Side-chain swaps in an antibody Fv against a CopG family regulator

The starting design is an antibody Fv that sits across a largely helical surface of a CopG family transcriptional regulator from Cyanobacteriota. All structures and outcomes here are computed by a model, and none has been tested in the laboratory.

Target: MNDNQEIKITLSVGEVNQILDALGNLSYRQVYQLIGKIQRQAEDQLQPPANSHSIHPETKTVSE

Starting design: VH: QVQLVQSGAEVKKPGASVKVSCKASGYSLISYVVHWVRQAPGQGLEWMGRIYTTLGSIKYAPRLQDRVTMTRDTSTSTVYMELSSLRSEDTAVYYCARFEYFEVMAYWGQGTTVTVSS VL: DVVMTQSPLSLPVTLGQPASISCKSSQSLVDSDGNNLLHWFQQRPGQSPRRLIYKASNRSSGVPDRFSGSGSGTDFTLKISRVEAEDVGVYYCMQGYESPFTFGQGTRLEIK

Folding the sequences together gives this model.
């Protein structure tokens, strides 16, 4: 079996955060790349579509 | 892009406690880590610990673990560091920092000066 | 704890000349994937620290290419190819290999 074979799994935001916090209890050097990969993939899916004309630039800043 | 804004300067007496806040300017549904680092006047940087923002996984520096408490409030995107039983050597600037695990970006708060004097 | 030792602690440099800062760790910082978990920070006078270099040799976004990091294992170097006035400040190495994370003592860079 190839340990580098990729799979896709569907998880809720709550399940992702539970995984991230559990990984945080392990040695940083063992898990930091996995934590970062999970964070990035999850955050990328939660980004609003890249469509700037539906944002009002002069009246609000987005809460980020 | 991300800003970390810390609470204002504090003056405390020995034996008291201080609680410093660190608020992220954006909102994230995905847990991230906030580190606390302090710097005594004219001295170097000391890591105090870190907390994950959603479920609150924590590690403290062993030298401080008996006196430091880190908490968070996910509804306000704010983390807190509380240091108890203050001593004069706790006089320092206290920083929060978001240290990205991909090491693409690192954001530091502006720092909070805590002065402990009798 | 991993002890981080910087040298020199004070580094006066003529504008336009190179500068080199050494950082040594009390144990290897190489993870199982071969990454060196050693990072460099710059603190300008009156400012918060900012990250310059991560994982020994990777420049952070917005850091000029006159900054470079090298080294592996226990011995690391930060170099500035041509020092500019804005480079005045204190430079720290930090290991992210083992908790508690620890910093070097700092190297104060000044223009002479």
């Amino acid at each position: 079996m190839n340990d580098n074979q990729e799979i896709k799994i569907t998880l809720s935001v709550g399940e992702v955060n539970q995984i991230l916090d559990a990984l945080g209890n392990l040695s940083y050097r063992q898990v930091y790349q996995l934590i970062g990969k999970i964070q990035r993939q999850a955050e990328d899916q939660l980004q609003p579509p890249a469509n700037s004309h539906s944002i009002h630039p002069e009246t609000k800043t987005v809460s980020e | 892009q991300v800003q970390l804004v810390q609470s204002g300067a504090e003056v405390k007496k020995p034996g008291a406690s201080v609680k410093v806040s660190c608020k992220a300017s954006g909102y994230s549904l995905i847990s991230y880590v906030v580190h606390w680092v302090r710097q005594a006047p004219g001295q170097g940087l000391e890591w105090m610990g870190r907390i994950y923002t959603t479920l609150g996984s924590i590690k403290y520096a062993p030298r401080l673990q008996d006196r430091v408490t880190m908490t968070r409030d996910t509804s306000t995107s704010t983390v807190y560091m509380e240091l108890s039983s203050l001593r004069s050597e706790d006089t320092a600037v206290y920083y929060c920092a978001r240290f990205e695990y991909f090491e693409v970006m690192a954001y530091w708060g502006q720092g909070t000066t805590v002065t402990v004097s009798s | 704890d991993v002890v981080m030792t910087q040298s020199p602690l004070s580094l006066p440099v003529t504008l336009g000349q190179p500068a080199s800062i050494s950082c040594k760790s009390s144990q290897s910082l190489v993870d199982s994937d071969g990454n060196n978990l050693l990072h460099w920070f710059q603190q300008r006078p009156g400012q918060s620290p900012r990250r310059l270099i991560y994982k020994a040799s990777n420049r952070s976004s917005g850091v000029p290419d006159r900054f470079s990091g090298s080294g592996s294992g226990t011995d690391f170097t930060l170099k500035i190819s041509r020092v500019e006035a804005e480079d005045v400040g204190v430079y720290y190495c930090m290991q992210g290999y083992e908790s508690p994370f620890t910093f070097g003592q700092g190297t104060r860079l000044e223009i002479k």

Numbering is sequential along each chain. The heavy-chain loops cover the target's helical stretches around Asn17 to Asn25 and Tyr28 to Leu46, while the light-chain loops gather around target Tyr28, Arg29, Tyr32 and Gln33. This design serves as the current lead.

Swapping heavy-chain Tyr52 to Asp and light-chain Tyr97 to Gly gives a design predicted to bind more weakly. In the current lead these tyrosines rest against target Gly24 and Arg29, respectively. Lost aromatic packing is a plausible cause, although the variant cannot be placed reliably.

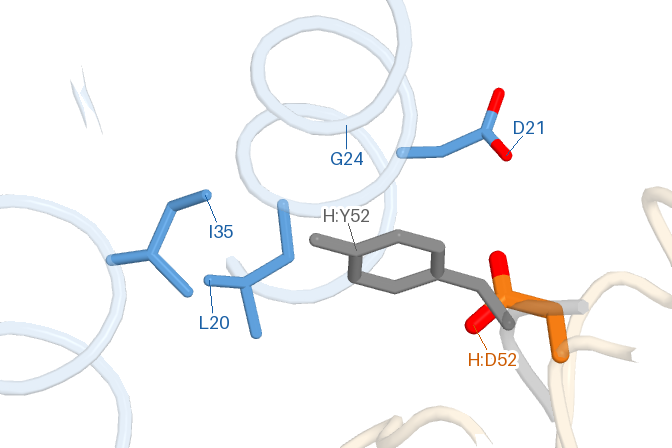
Heavy-chain Tyr52 to Asp near target Leu20, Asp21 and Gly24, with the old side chain gray, the new one orange and target residues blue. These views use one predicted model apiece and draw its polar contacts as dashes; the text goes by what most predictions agree on, which may be fewer bonds.

Heavy-chain Tyr101 to Gly, made alone, is also predicted to bind more weakly. The ring lies against target Tyr28 and Tyr32, so glycine probably leaves a gap and loosens the loop. The new contacts are uncertain.

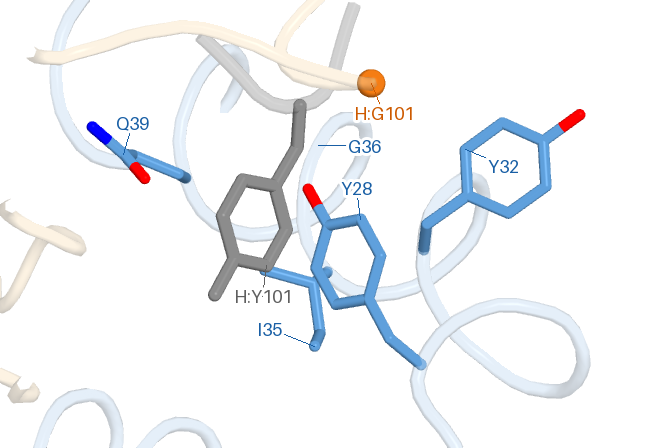
Heavy-chain Tyr101 to Gly beside target Tyr28 and Tyr32.

With heavy-chain Leu29 to Val, Ser31 to Glu and Phe102 to His, predicted binding weakens. The original residues touch target Leu46, Asp21 and Arg40, respectively, among others. Glutamate might repel Asp21 where serine forms a hydrogen bond, but no dependable pose confirms this.

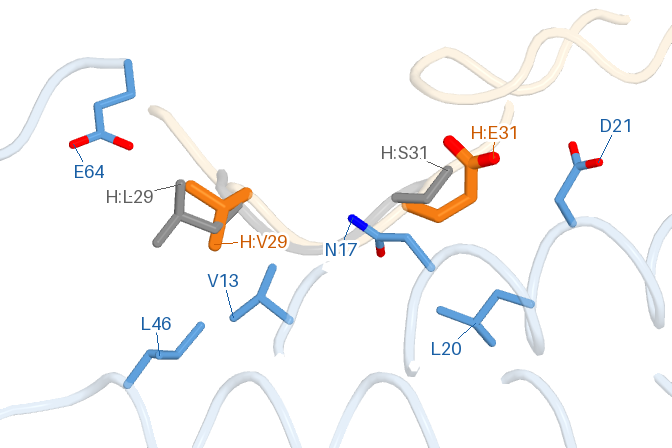
Heavy-chain Ser31 to Glu and Leu29 to Val near target Asn17, Asp21 and Leu46.

A design combining heavy-chain Arg50 to Lys, Leu55 to Val and Gly56 to Tyr is predicted to bind far more weakly. In the current lead, the arginine hydrogen-bonds to the backbone of target Gly24, and the other two bond through their backbones to target Asp21. The swaps may disturb this arrangement, though the resulting geometry is unresolved.

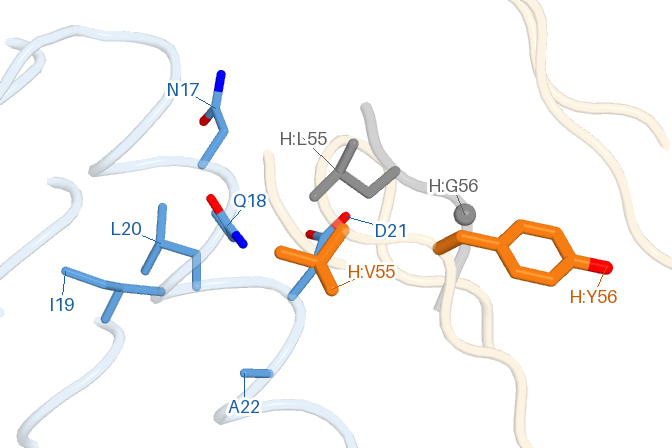
Heavy-chain Leu55 to Val and Gly56 to Tyr, overlaid on the earlier pose near target Gln18 and Asp21.

Heavy-chain Phe99 to Tyr and Tyr101 to Trp, with light-chain Phe101 to Ile, weaken predicted binding greatly. Both residues numbered 101 originally meet target Tyr28, whereas heavy-chain Phe99 has no consistent partner. Reshaping this aromatic cluster may spoil its fit, and no clear binding mode emerges.

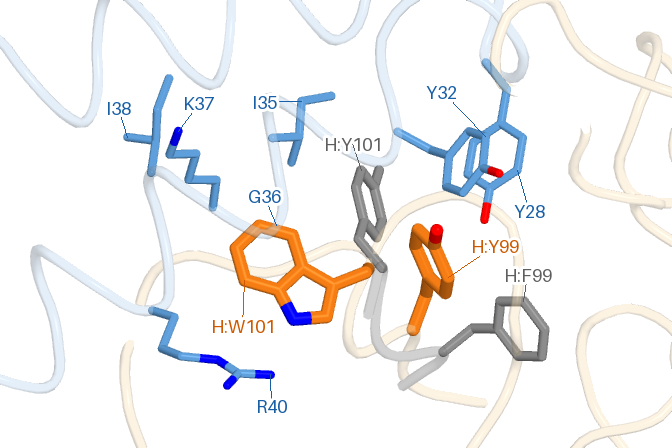
Heavy-chain Tyr101 to Trp and Phe99 to Tyr, overlaid on the earlier pose near target Tyr28 and Tyr32.

Pairing heavy-chain Ile30 to Thr with light-chain Asn35 to His yields a design expected to bind much more weakly. The isoleucine nestles among target Gln39, Ala42, Glu43 and Leu46, and the asparagine hydrogen-bonds to target Tyr32. Without a trustworthy new pose, either disruption could be responsible.

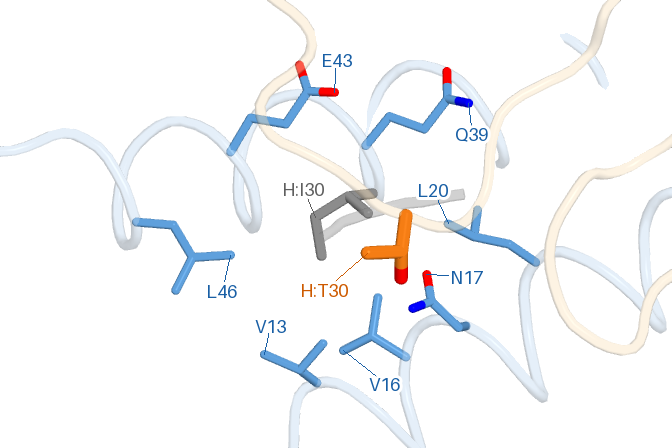
Heavy-chain Ile30 to Thr, overlaid on the earlier pose near target Gln39, Glu43 and Leu46.

The design carrying heavy-chain Ile30 to Arg and Leu55 to Asn, plus light-chain Leu37 to Glu, is predicted to bind far more weakly. Polar groups replace hydrocarbon beside target Leu46, Gln18 and Tyr32, respectively. Their placement is uncertain, but burying the new charges would probably be costly.

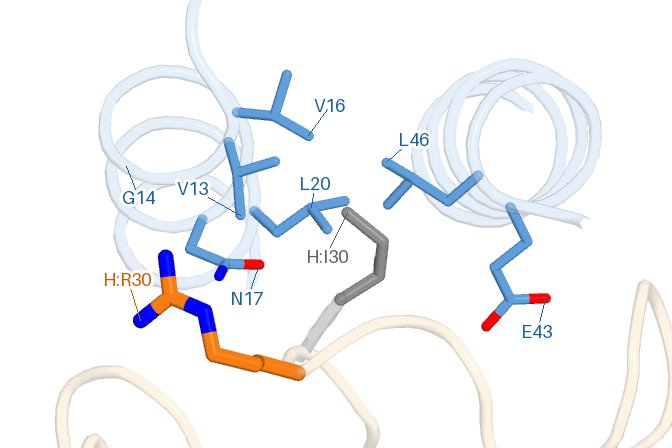
Heavy-chain Ile30 to Arg, overlaid on the earlier pose near target Val13, Glu43 and Leu46.

Predicted binding is also much weaker with heavy-chain Ile30 to Lys and light-chain Phe101 to Ile. The swaps alter packing at separate sites, around target Leu46 and Tyr28, and the model is too unsure of the complex to show which matters more.

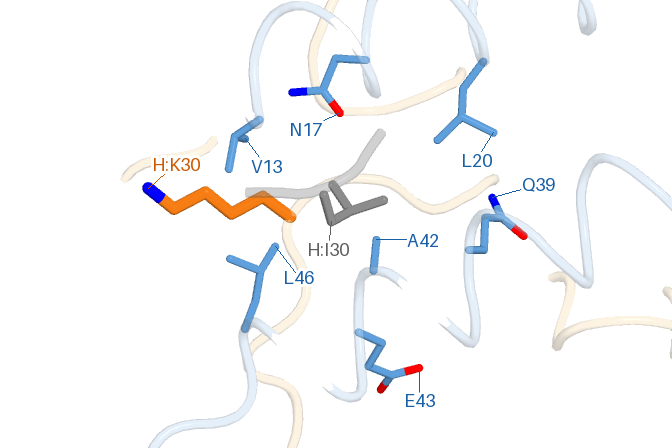
Heavy-chain Ile30 to Lys among target Gln39, Ala42, Glu43 and Leu46.

On its own, heavy-chain Arg50 to Ile is predicted to bind far more weakly. No reliable pose results, but an isoleucine side chain cannot hydrogen-bond to the backbone of target Gly24, which suggests that arginine's long polar reach matters here.

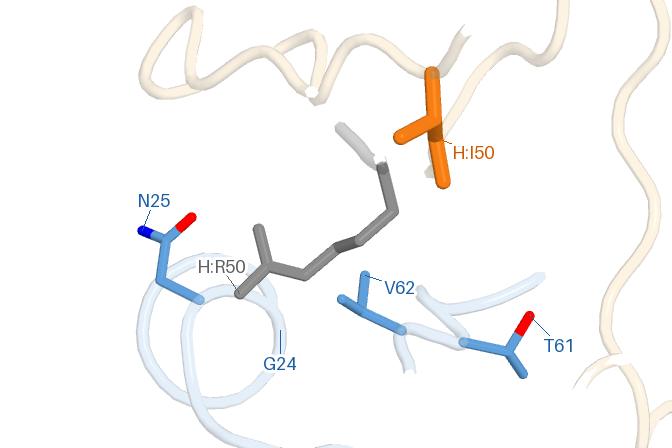
Heavy-chain Arg50 to Ile beside target Gly24 and Asn25.

Combining heavy-chain Arg50 to Ser with light-chain Asp33 to Tyr and Leu37 to Met sharply weakens predicted binding. Serine is probably too short to reach target Gly24, while the light-chain swaps alter a hydrogen bond partner of target Gln33 and packing against target Arg29 and Tyr32. What replaces these contacts is unclear.

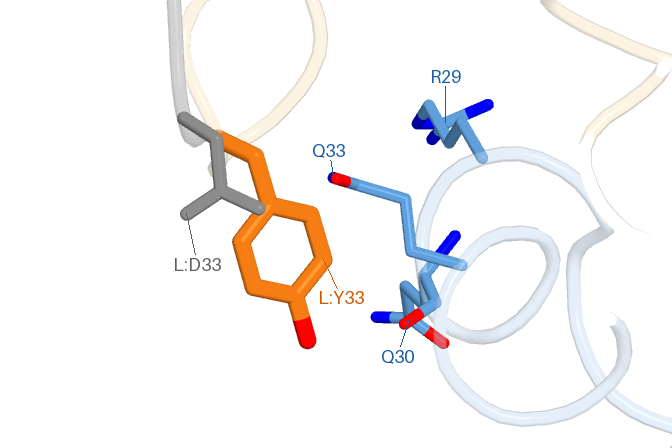
Light-chain Asp33 to Tyr, overlaid on the earlier pose near target Arg29, Gln30 and Gln33.

With heavy-chain Ile30 to Arg and Ser31 to Gly, the Fv is predicted to bind much more weakly. Its position is poorly defined, but arginine may fit badly near target Ala42 and Leu46, and glycine removes a side chain that touches target Asn17 and Leu20.

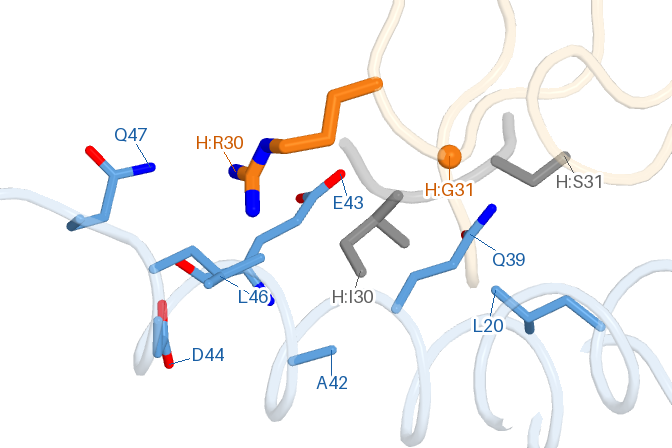
Heavy-chain Ile30 to Arg and Ser31 to Gly, overlaid on the earlier pose near target Leu20, Gln39 and Leu46.

Heavy-chain Ser57 to Asp gives a design predicted to bind more weakly. Serine's hydrogen bond to target Asn25 gives way to glancing contact with target Asp21, Gly24 and Asn25. That loss, perhaps with repulsion from Asp21, appears to outweigh new packing between heavy-chain Phe99 and target Tyr28.

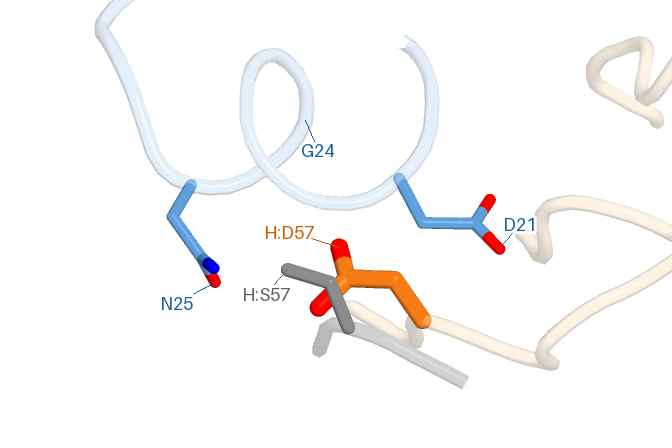
Heavy-chain Ser57 to Asp beside target Asp21, Gly24 and Asn25.

Heavy-chain Tyr52 to Phe gives a design predicted to bind more tightly, and it becomes the current lead. The ring's contact spreads from target Gly24 to include Leu20 and Asp21, and heavy-chain Lys59 gains a hydrogen bond to the backbone of target Leu26. Removing the hydroxyl probably lets the ring settle against the helix, where glycine leaves room.

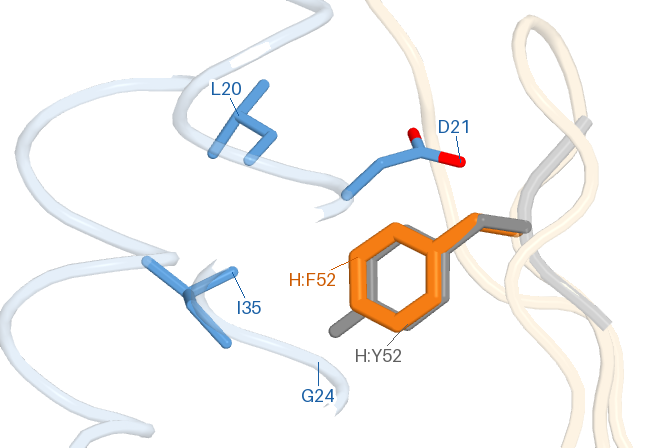
Heavy-chain Tyr52 to Phe beside target Leu20, Asp21 and Gly24.

Adding heavy-chain Val33 to Ile and light-chain Gly96 to Ser tightens predicted binding, and both swaps carry forward. Serine presses against target Tyr28, which glycine only grazes, while isoleucine brushes target Gln39 where valine has no lasting contact. Fuller packing may explain the gain, despite a lost salt bridge between light-chain Glu98 and target Arg29.

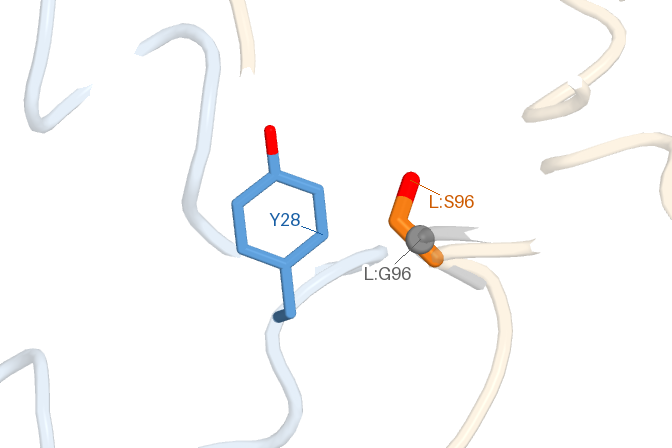
Light-chain Gly96 to Ser beside target Tyr28.

With heavy-chain Leu55 to Gly, Phe99 to Asn and Phe102 to Asp added, the design is predicted to bind far more tightly and becomes the current lead. Asparagine hydrogen-bonds to target Tyr28, which the old ring scarcely reaches. Aspartate lies against target Tyr32, whereas its predecessor meets target Gly36, Lys37 and Arg40. Glycine gives up leucine's packing on target Gln18 and Asp21, along with the backbone bond to Asp21.

Elsewhere, heavy-chain Tyr32 gains contact with target Gln39 and Glu43, including a hydrogen bond to the latter. Heavy-chain Ser31 and Phe52 lose interactions with target Asp21, as heavy-chain Thr54 does with target Asn17. The interface seems to resettle around the new hydrogen bonds, but no single swap can be credited.

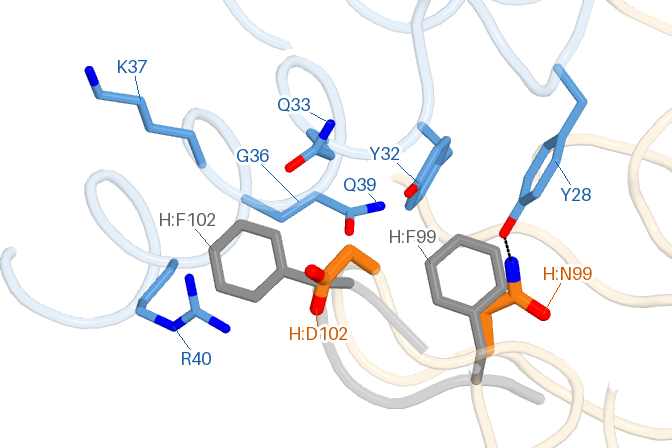
Heavy-chain Phe102 to Asp and Phe99 to Asn near target Tyr28, Tyr32, Gly36 and Arg40.

Heavy-chain Gly56 to Ile is predicted to bind about as tightly as the current lead and is not kept. A backbone hydrogen bond to target Asp21 is exchanged for packing against the same residue, apparently an even trade.

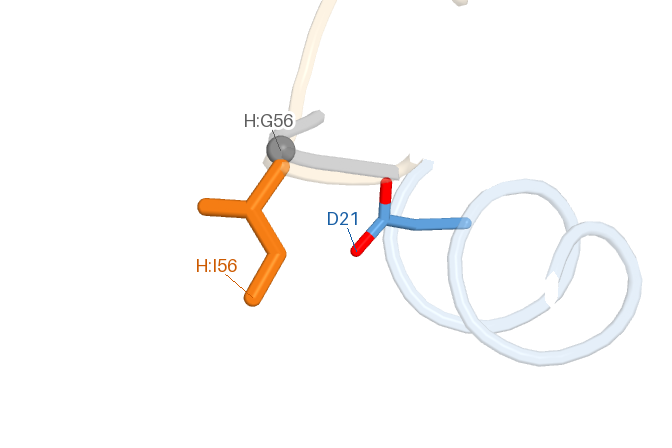
Heavy-chain Gly56 to Ile beside target Asp21.

The best design overall carries heavy-chain Val33 to Ile, Tyr52 to Phe, Leu55 to Gly, Phe99 to Asn and Phe102 to Asp, with light-chain Gly96 to Ser. Its interface is modelled with confidence, and it is predicted to bind far more tightly than the start.

Final design: VH: QVQLVQSGAEVKKPGASVKVSCKASGYSLISYIVHWVRQAPGQGLEWMGRIFTTGGSIKYAPRLQDRVTMTRDTSTSTVYMELSSLRSEDTAVYYCARNEYDEVMAYWGQGTTVTVSS VL: DVVMTQSPLSLPVTLGQPASISCKSSQSLVDSDGNNLLHWFQQRPGQSPRRLIYKASNRSSGVPDRFSGSGSGTDFTLKISRVEAEDVGVYYCMQSYESPFTFGQGTRLEIK

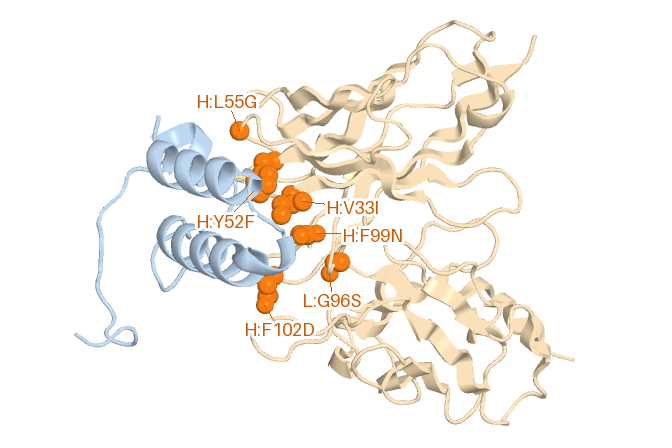
The final complex, with the target pale blue, the binder pale orange and side chains that differ from the start as orange spheres.

Against this target, the predictions favor a binder that surrounds target Tyr28 and Tyr32 with both packing and hydrogen bonds. Single swaps support heavy-chain Arg50 reaching the backbone of target Gly24, a nonpolar ring at heavy-chain 52, small neutral heavy-chain Ser57, and aromatic heavy-chain Tyr101, which finally rests against target Gly36, Gln39 and Arg40. Grouped swaps give less direct support for hydrophobic heavy-chain Ile30 and Ile33 and light-chain Phe101, and for compact polar residues at heavy-chain 31, 99 and 102 and light-chain 96. The predictions argue against replacing heavy-chain Arg50, stripping the ring from heavy-chain 101, placing acids near target Asp21 and, more tentatively, putting polar or charged side chains at heavy-chain 30.